User: What surface does this antibody Fv cover on the transglycosylase SLT domain-containing protein from Prevotella?

Target: MMLAFVSTGANAANENDDFDWSPVVDAIIHVESRGNANARNGQYVGVLQMSPTVVKAVNQILKQKGLKRRFSLADRYSVSKSREMFEIFMSYYNPNNSIEKAIRMWKGGTGYSIRATQKYFRKVMQHIDFD

Starting antibody: VH: EVQLVQSGAEVKKPGASVKVSCKASGYTFTRYFMYWVRQAPGQGLEWIGEIYPATGITNFNEKFKSRATLTVDTSTSTAYLELSSLRSEDTAVYYCARHPSGAYWGQGTLVTVSS VL: DIQMTQSPSSLSASVGDRVTITCKASQNIDDDLAWFQQKPGKAPKGLIRSATTLQSGVPSRFSGSGSGTDFTLTISSLQPEDFATYYCQQYDDLPLTFGQGTKVEIK

A model of the two together, with the target as the first chain:
């Protein structure tokens, strides 16, 4: 059983666990790969075009939580595991569940430039449906 | 349930400005781009520009960039298009539309520019 | 700017007919294409997004296909309420551009 903890101020932990990333992830998948689980572009692999750095970050988050589960680089080819890794990543690096930050950060890393990610953000937003 | 309700028809003289409103309901206003399109009588559709309400970021068709202003009021969930220096060829029905890709449109606002 | 060219400009059809409308983009737009229906005196209504995805509440007799530069809207069995003008629109790159429209008339 995976237990998620958020240590910032009292009562903050439950908001991150309940957020539904599916509309955002679906839109990113569409833009990144059109849903092709076998897509490859250099280091970027799978439906989410995930880098090895993201897999390492996810595994570090799991380690900090005291969990033994680890993801492999090959897991990026699995749609379900890629979605799971995205959510783990956002639970740590995006605790306020900002949709804009999620999209820009996926393109530009945790130190993203607003200018450099503007075209990507606009394009992903054209494919989002929260309804 | 999603609705975009626009302000009423306008009659303007050349050189004037017009401001069209688009009040959104039935969804989270700040989560989607809003864009503006016009249609001259008997003609096709022409994209004017777009705004992201959460941050006010805009993109324009260069044809309109010098004369068009897009704003929002997030407290009333209302988007605005202002078009200045009006000419007779600006006579059209002006629409607001919401992503995804124009799933929802306002009813349109006729702007007539005549001397 | 990306030009969108529709064919035909108009057509006449009978209730029950299969109707096909094409849209060509002047460059690759992947699947970033939408289809709209507009009846006289009314706002456009979204039918299809992402080339093939039916918008909510749109009857299943409408379908979209294509990618890259060549796209098709199909009405499998035309109904009386389907007589309208149909537009394609690309949203791959700015400015967003529309086809010139296809008027579908009753025969």
């Amino acid at each position: 059983m995976m237990l998620a903890f958020v240590s910032t101020g009292a009562n903050a932990a439950n908001e991150n666990d309940d957020f539904d990333w599916s509309p955002v992830v679906d839109a990113i998948i569409h833009v990144e790969s059109r849903g092709n689980a076998n897509a490859r572009n250099g280091q970027y692999v799978g439906v989410l075009q995930m880098s090895p750095t993201v897999v390492k970050a996810v595994n570090q988050i799991l380690k900090q939580k005291g969990l033994k589960r680890r993801f492999s680089l090959a897991d990026r080819y699995s749609v379900s595991k890629s979605r799971e890794m995205f959510e783990i990543f956002m639970s740590y690096y995006n605790p306020n569940n900002s949709i804009e930050k999620a999209i820009r950060m996926w393109k530009g890393g945790t130190g993203y430039s607003i200018r450099a990610t503007q075209k990507y953000f606009r394009k992903v937003m054209q494919h989002i449906d929260f309804d | 349930e999603v609705q975009l309700v626009q302000s009423g028809a306008e009659v303007k003289k050349p050189g004037a400005s017009v401001k069209v409103s688009c009040k959104a309901s039935g969804y989270t206003f700040t989560r989607y781009f809003m864009y503006w399109v016009r249609q001259a009588p008997g003609q096709g559709l022409e994209w004017i520009g777009e705004i992201y309400p959460a941050t006010g970021i805009t993109n324009f068709n260069e044809k309109f960039k010098s004369r068009a202003t897009l704003t929002v009021d997030t407290s009333t969930s209302t988007a605005y298009l202002e078009l200045s220096s009006l000419r007779s060829e600006d006579t059209a029905v002006y629409y607001c539309a919401r992503h995804p890709s124009g799933a929802y449109w306002g009813q349109g606002t006729l702007v007539t520019v005549s001397s | 700017d990306i030009q969108m060219t529709q064919s035909p400009s108009s057509l006449s059809a009978s209730v029950g007919d299969r109707v096909t409308i094409t849209c060509k983009a002047s460059q690759n737009i992947d699947d970033d294409l939408a289809w709209f229906q507009q009846k006289p005196g009314k706002a456009p209504k979204g039918l299809i997004r992402s080339a093939t995805t039916l918008q909510s509440g749109v009857p299943s007799r409408f379908s979209g296909s294509g990618s890259g530069t060549d796209f098709t809207l199909t009405i499998s069995s035309l109904q009386p309420e389907d007589f309208a003008t149909y537009y394609c629109q690309q949203y791959d790159d700015l400015p967003l551009t529309f086809g010139q429209g296809t008027k579908v008339e009753i025969k």

Advisor: It covers mainly the target's C-terminal helix and the tail beyond it. Heavy-chain aromatics rest on target F121, M125 and F130, light-chain aspartates pair with target R34 and K123, and heavy R98 and light R49 meet the acidic tail. Numbering is sequential along each chain. All structures here are modelled, and every effect on binding is a judgment computed from them, with nothing measured.

User: With the start as the working design, how does the candidate heavy Y32W + heavy Y104R + light D93N fare?

Advisor: Predicted binding is weaker. Heavy W32 still lies against target F130 but lacks the tyrosine's hydrogen bond to its backbone, and heavy H99 loses its bond to target Q126. The other two positions make no lasting contact before or after, so the missing hydroxyl is a plausible, though not isolated, cause.

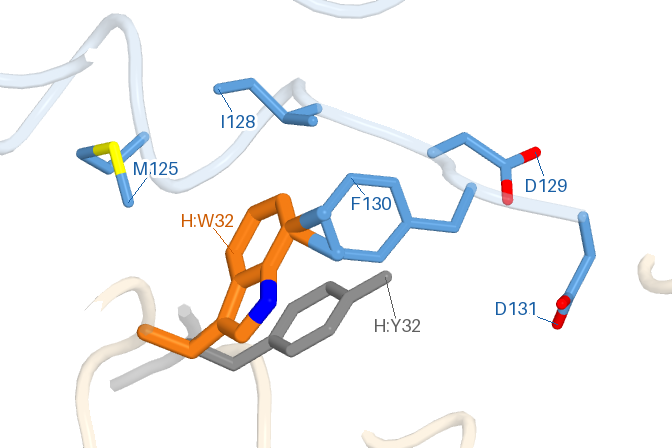
Heavy Y32W near target I128 and F130, with the old side chain gray, the new one orange and target residues blue. In every panel, a dashed line is a polar contact in that particular model; the text counts only contacts that most of the models share.

User: What about heavy Y32L + heavy Y52E + light D32N + light R49Y?

Advisor: The calculation strongly disfavors it. Beforehand, heavy Y32 holds target F130, heavy Y52 covers target F121 and M125, and light D32 and R49 form salt bridges with target K123 and D129. The candidate cannot be placed reliably, but removing charge pairs and putting a carboxylate on a hydrophobic patch could both be costly.

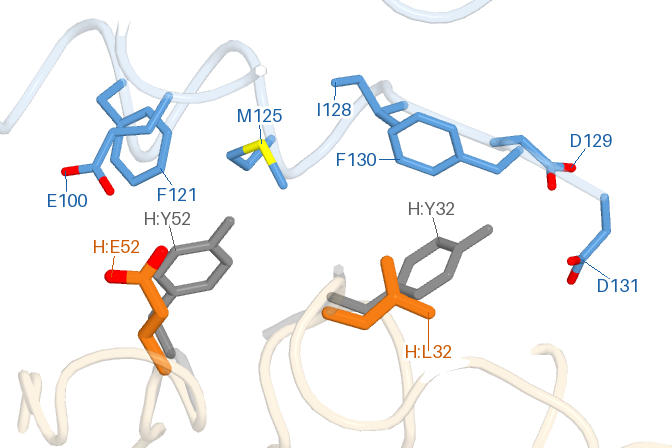
Heavy Y52E + heavy Y32L laid onto the earlier design's pose, near target F121, M125 and F130.

User: And heavy I57P alone?

Advisor: Predicted binding is essentially unchanged, and isoleucine stays. It only grazes target R104 and Q118, and proline likewise brushes E100 and Q118, so little seems gained or lost.

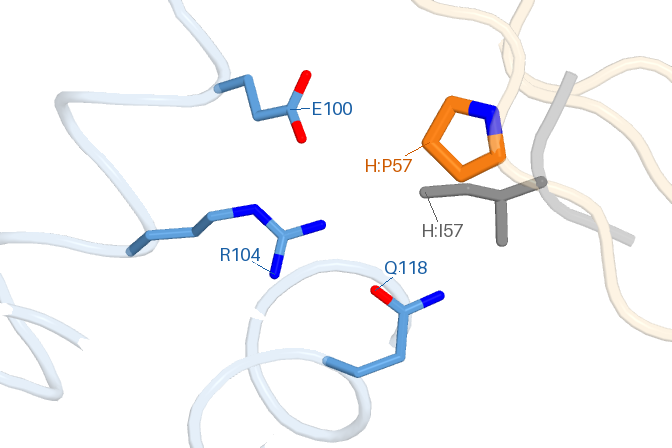
Heavy I57P beside target E100, R104 and Q118.

User: What does heavy I57F + light D31W + light D32S + light R49F do?

Advisor: It is expected to reduce affinity sharply. No dependable structure emerges. Heavy I57 has little contact to lose, whereas the light mutations remove the charged partners of target R34, K123 and D129, which may explain the drop.

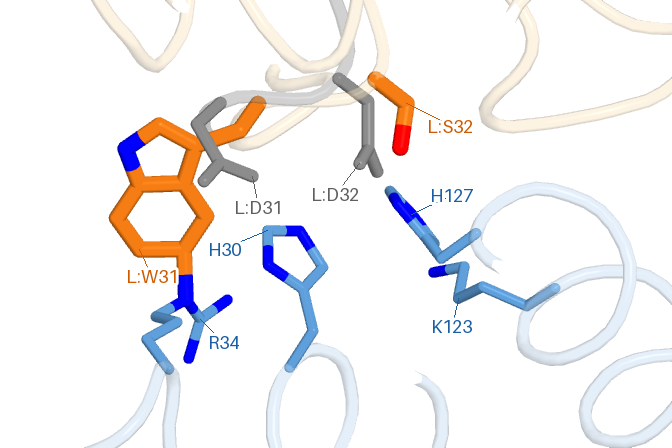
Light D31W + light D32S with target H30, R34, K123 and H127.

User: How about light D92Y + light D93Q?

Advisor: The predicted effect is negative. In CDR-L3, light D92 forms a salt bridge with target K123, while the uncharged tyrosine only skims K119 and K123. Light 93 has no stable contact either way, and light D30 loses its bridge to target R34. Weaker charge pairing is the likely cost.

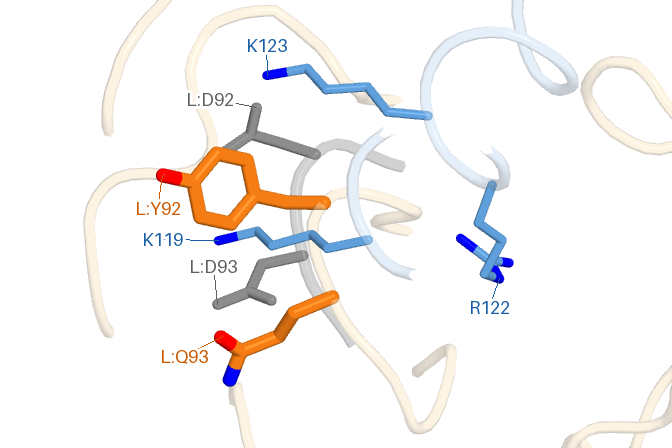
Light D92Y + light D93Q near target K119, R122 and K123.

User: What happens with heavy Y27V + heavy F33W + heavy S101L + light D92S?

Advisor: It is predicted to destabilize the complex severely. Originally heavy F33 sits on target M125, heavy S101 grazes target Q126, and heavy Y27 makes no regular contact. The new arrangement is too uncertain to read, so crowding by tryptophan and loss of the light D92 salt bridge are only possibilities.

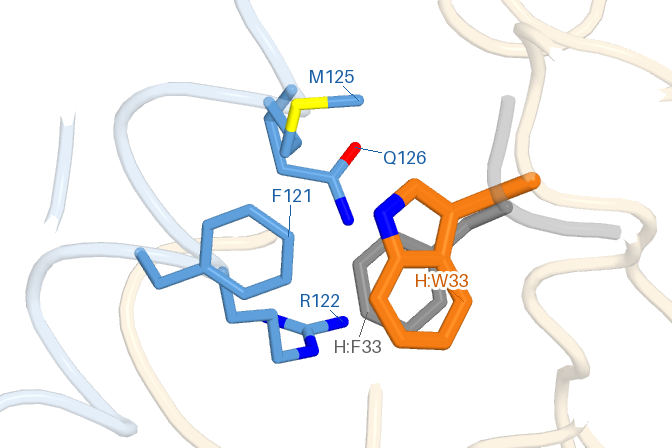
Heavy F33W with target F121, R122, M125 and Q126.

User: And heavy Y32H by itself?

Advisor: This mutation is expected to reduce affinity. Like tryptophan, histidine keeps contact with target F130 but misses the backbone hydrogen bond, suggesting that tyrosine's hydroxyl matters in CDR-H1. Light D30 also loses its bridge to target R34, and new contacts from heavy R31 and Y52 to target I99 and E100 apparently do not compensate.

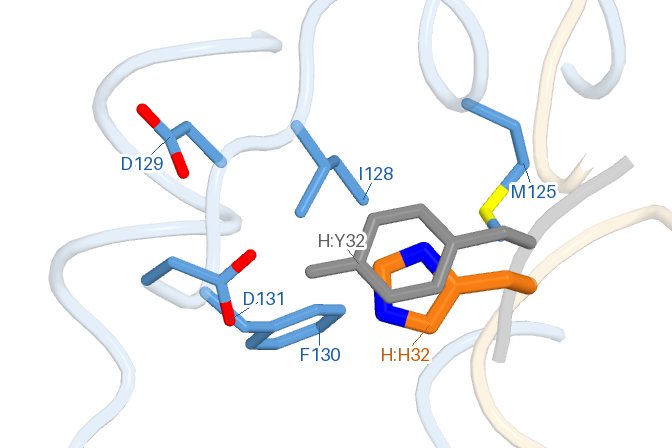
Heavy Y32H beside target I128, D129 and F130.

User: What of heavy R31Y + heavy Y52I?

Advisor: The calculation disfavors the pair. Heavy Y31 keeps target F130 and adds I99, but heavy I52 reaches only target F121, giving up M125. The bond from heavy H99 to target Q126 also disappears. A broad ring at heavy 52 probably spans this hydrophobic patch better.

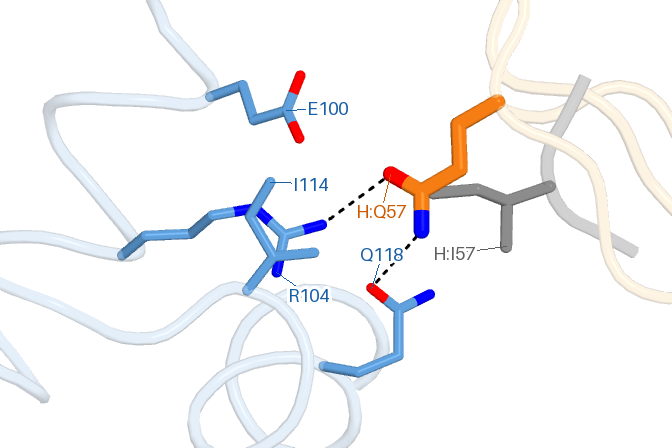
Heavy I57Q near target R104 and Q118.

User: How does heavy R31V + heavy I57Q + light D32K compare?

Advisor: Predicted binding is far weaker than the working design's, with no trustworthy placement of the antibody. Heavy R31 had rested on target F130, and heavy I57 was peripheral. Light D32K puts a positive charge where aspartate engaged target K123 and H127, so repulsion is a reasonable guess.

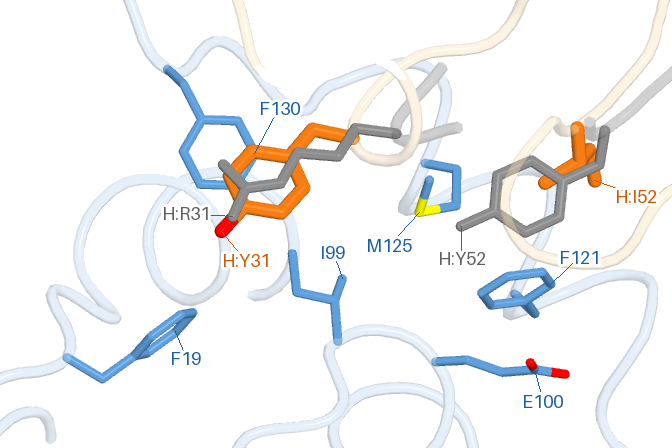
Heavy R31Y + heavy Y52I with target I99, F121, M125 and F130.

User: What about heavy E50Q + heavy I57Y + light Y91H?

Advisor: The predicted effect is strongly negative. Heavy Y57 gains packing and a hydrogen bond with target Q118, but heavy Q50 nearly lets go of target R122, and light H91 keeps target Q126 while losing H127. These central losses seem to outweigh the gain at the edge.

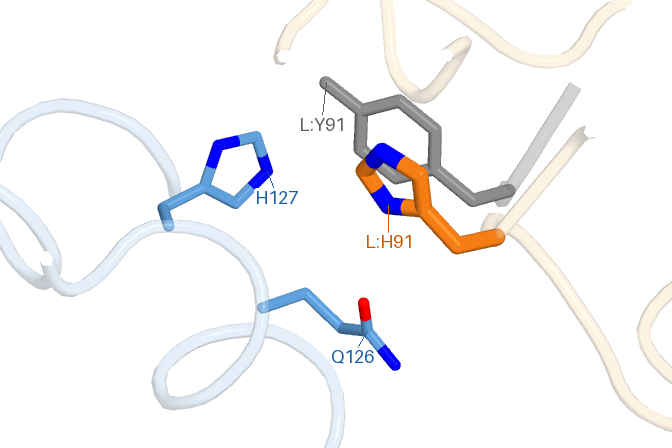
Light Y91H beside target Q126 and H127.

User: And heavy I57L?

Advisor: It is expected to enhance affinity and becomes the working design. Where isoleucine hardly reaches the target, leucine in CDR-H2 settles against Q118 and F121, and heavy R31 gains contact with target I99. Branching farther from the backbone probably fits this surface better.

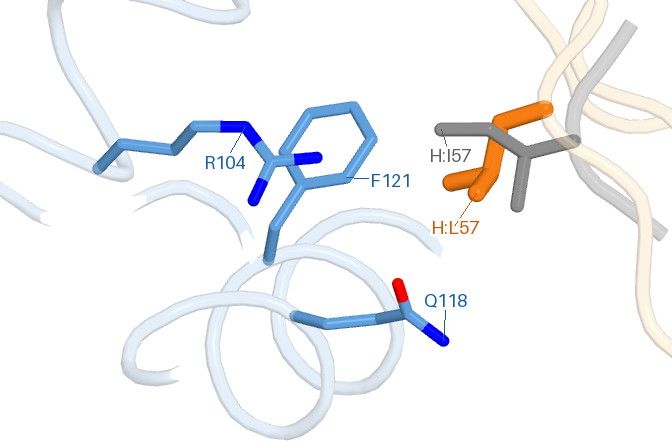
Heavy I57L with target R104, Q118 and F121.

User: On that background, what does heavy H99A + light L94V + light L96A do?

Advisor: Predicted binding is stronger, and all three carry forward. Heavy A99 gives up histidine's hydrogen bond and most of its contact with target Q126. Light 94 still rests on target R122, and light 96 still grazes it. These contacts do not explain the gain, though smaller side chains might let the helix seat better.

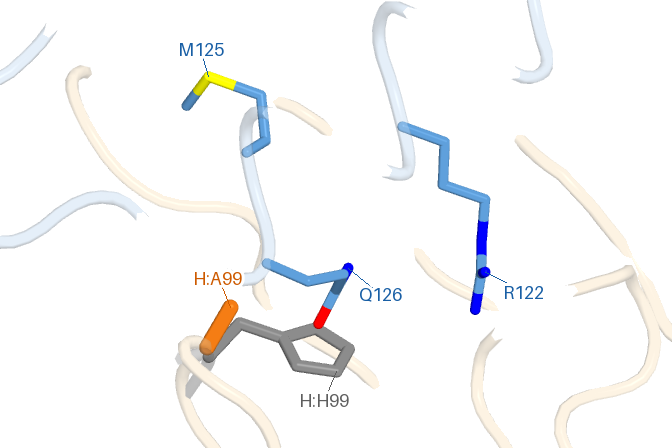
Heavy H99A near target R122, M125 and Q126.

User: How does heavy E50T + heavy P100Y + light Y91Q fare?

Advisor: It is heavily disfavored by the calculation. In the working design heavy E50 forms a salt bridge with target R122, which threonine abandons. Light Q91 moves a backbone hydrogen bond from target R122 to Q126 and loses the ring's packing, while heavy L57 leaves target F121. Heavy Y100 adds target H127 to proline's Q126 contact, and heavy F33 and light D93 pick up target R122, but seemingly not enough to replace the lost interactions.

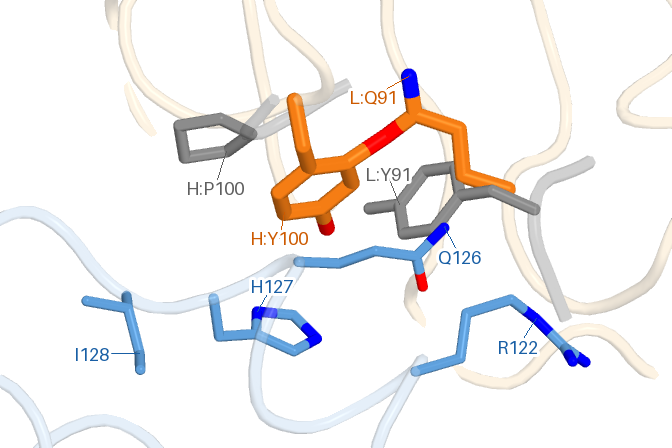
Heavy P100Y + light Y91Q with target R122, Q126 and H127.

User: What about heavy T55S + light I29V?

Advisor: The pair is predicted to stabilize the complex and joins the working design. Serine keeps threonine's hydrogen bond to target E100, and light 29 has no persistent contact in either form. Each side chain sheds a carbon, but the contacts reveal no reason for the benefit.

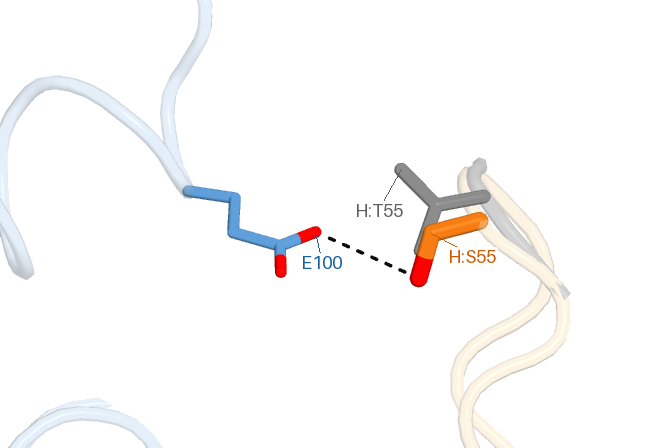
Heavy T55S beside target E100.

User: And heavy T28I + heavy Y35T + heavy S101P + light S50T?

Advisor: The calculation favors this candidate, so all four are kept. Heavy 28 and 35 remain without steady contacts, heavy 101 still skims target Q126, and light T50 trades serine's hydrogen bond with target H127 for glancing contact with H30 and H127. Heavy P100 now presses on target H127. The added proline may shape CDR-H3, but no single mutation can be credited.

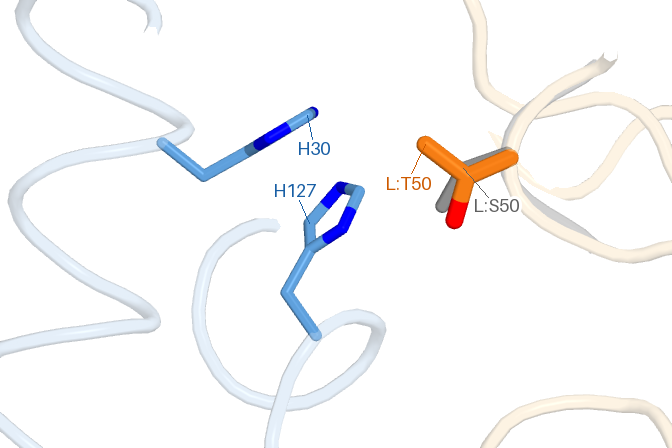
Light S50T near target H30 and H127.

User: What does light D31S do?

Advisor: The predicted effect is neutral, and aspartate stays. Serine loses the hydrogen bond to target H30 and the salt bridge to R34, which it merely brushes. Those interactions may contribute little overall.

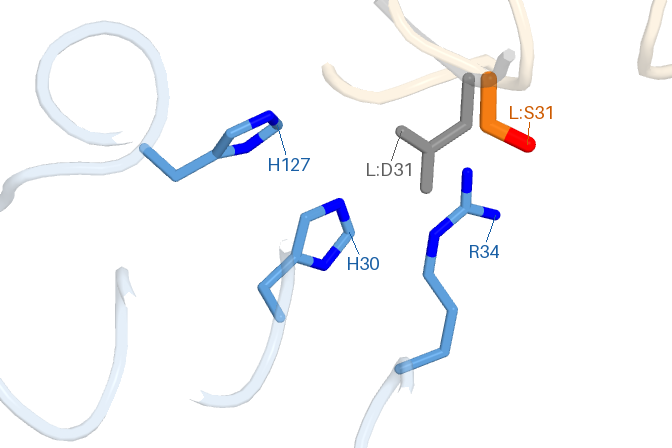
Light D31S with target H30, R34 and H127.

User: Which design is best overall, and what does this target want?

Advisor: The best carries heavy T28I + Y35T + T55S + I57L + H99A + S101P and light I29V + S50T + L94V + L96A. Its predicted binding is far stronger than the start's, and its interface is modelled with confidence.

Final antibody: VH: EVQLVQSGAEVKKPGASVKVSCKASGYIFTRYFMTWVRQAPGQGLEWIGEIYPASGLTNFNEKFKSRATLTVDTSTSTAYLELSSLRSEDTAVYYCARAPPGAYWGQGTLVTVSS VL: DIQMTQSPSSLSASVGDRVTITCKASQNVDDDLAWFQQKPGKAPKGLIRTATTLQSGVPSRFSGSGSGTDFTLTISSLQPEDFATYYCQQYDDVPATFGQGTKVEIK

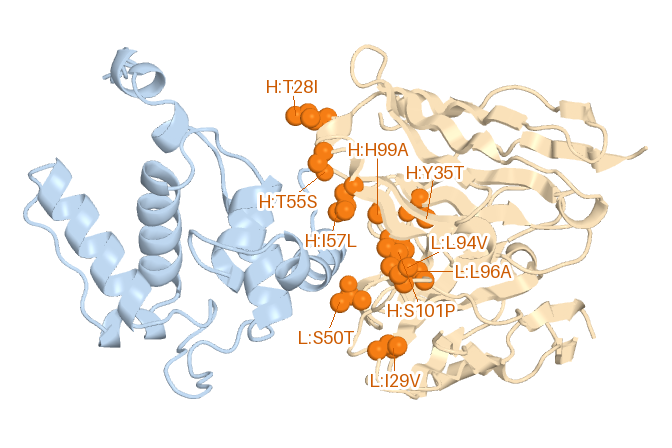
The whole final complex, with the target pale blue, the binder pale orange and side chains that differ from the start as orange spheres.

The predictions favor aromatic heavy F33 and Y52 over target F121 and M125, leucine at heavy 57 against target Q118 and F121, and tyrosine at heavy 32 bonding to the target F130 backbone. They also favor acids facing the helix's basic residues: heavy E50 for target R122, and light D32 and D92 for target K123. The best design retains light Y91 and heavy P100 on target Q126, a hydroxyl at heavy 55 for target E100, and heavy R98 for target D131.

Smaller side chains at heavy 99, light 94 and light 96 are favored as a group, and light 31 tolerates serine. The predictions argue against replacing the interface tyrosines, or neutralizing or reversing the acids that face target R122 and K123, although much of that evidence comes from combined mutations.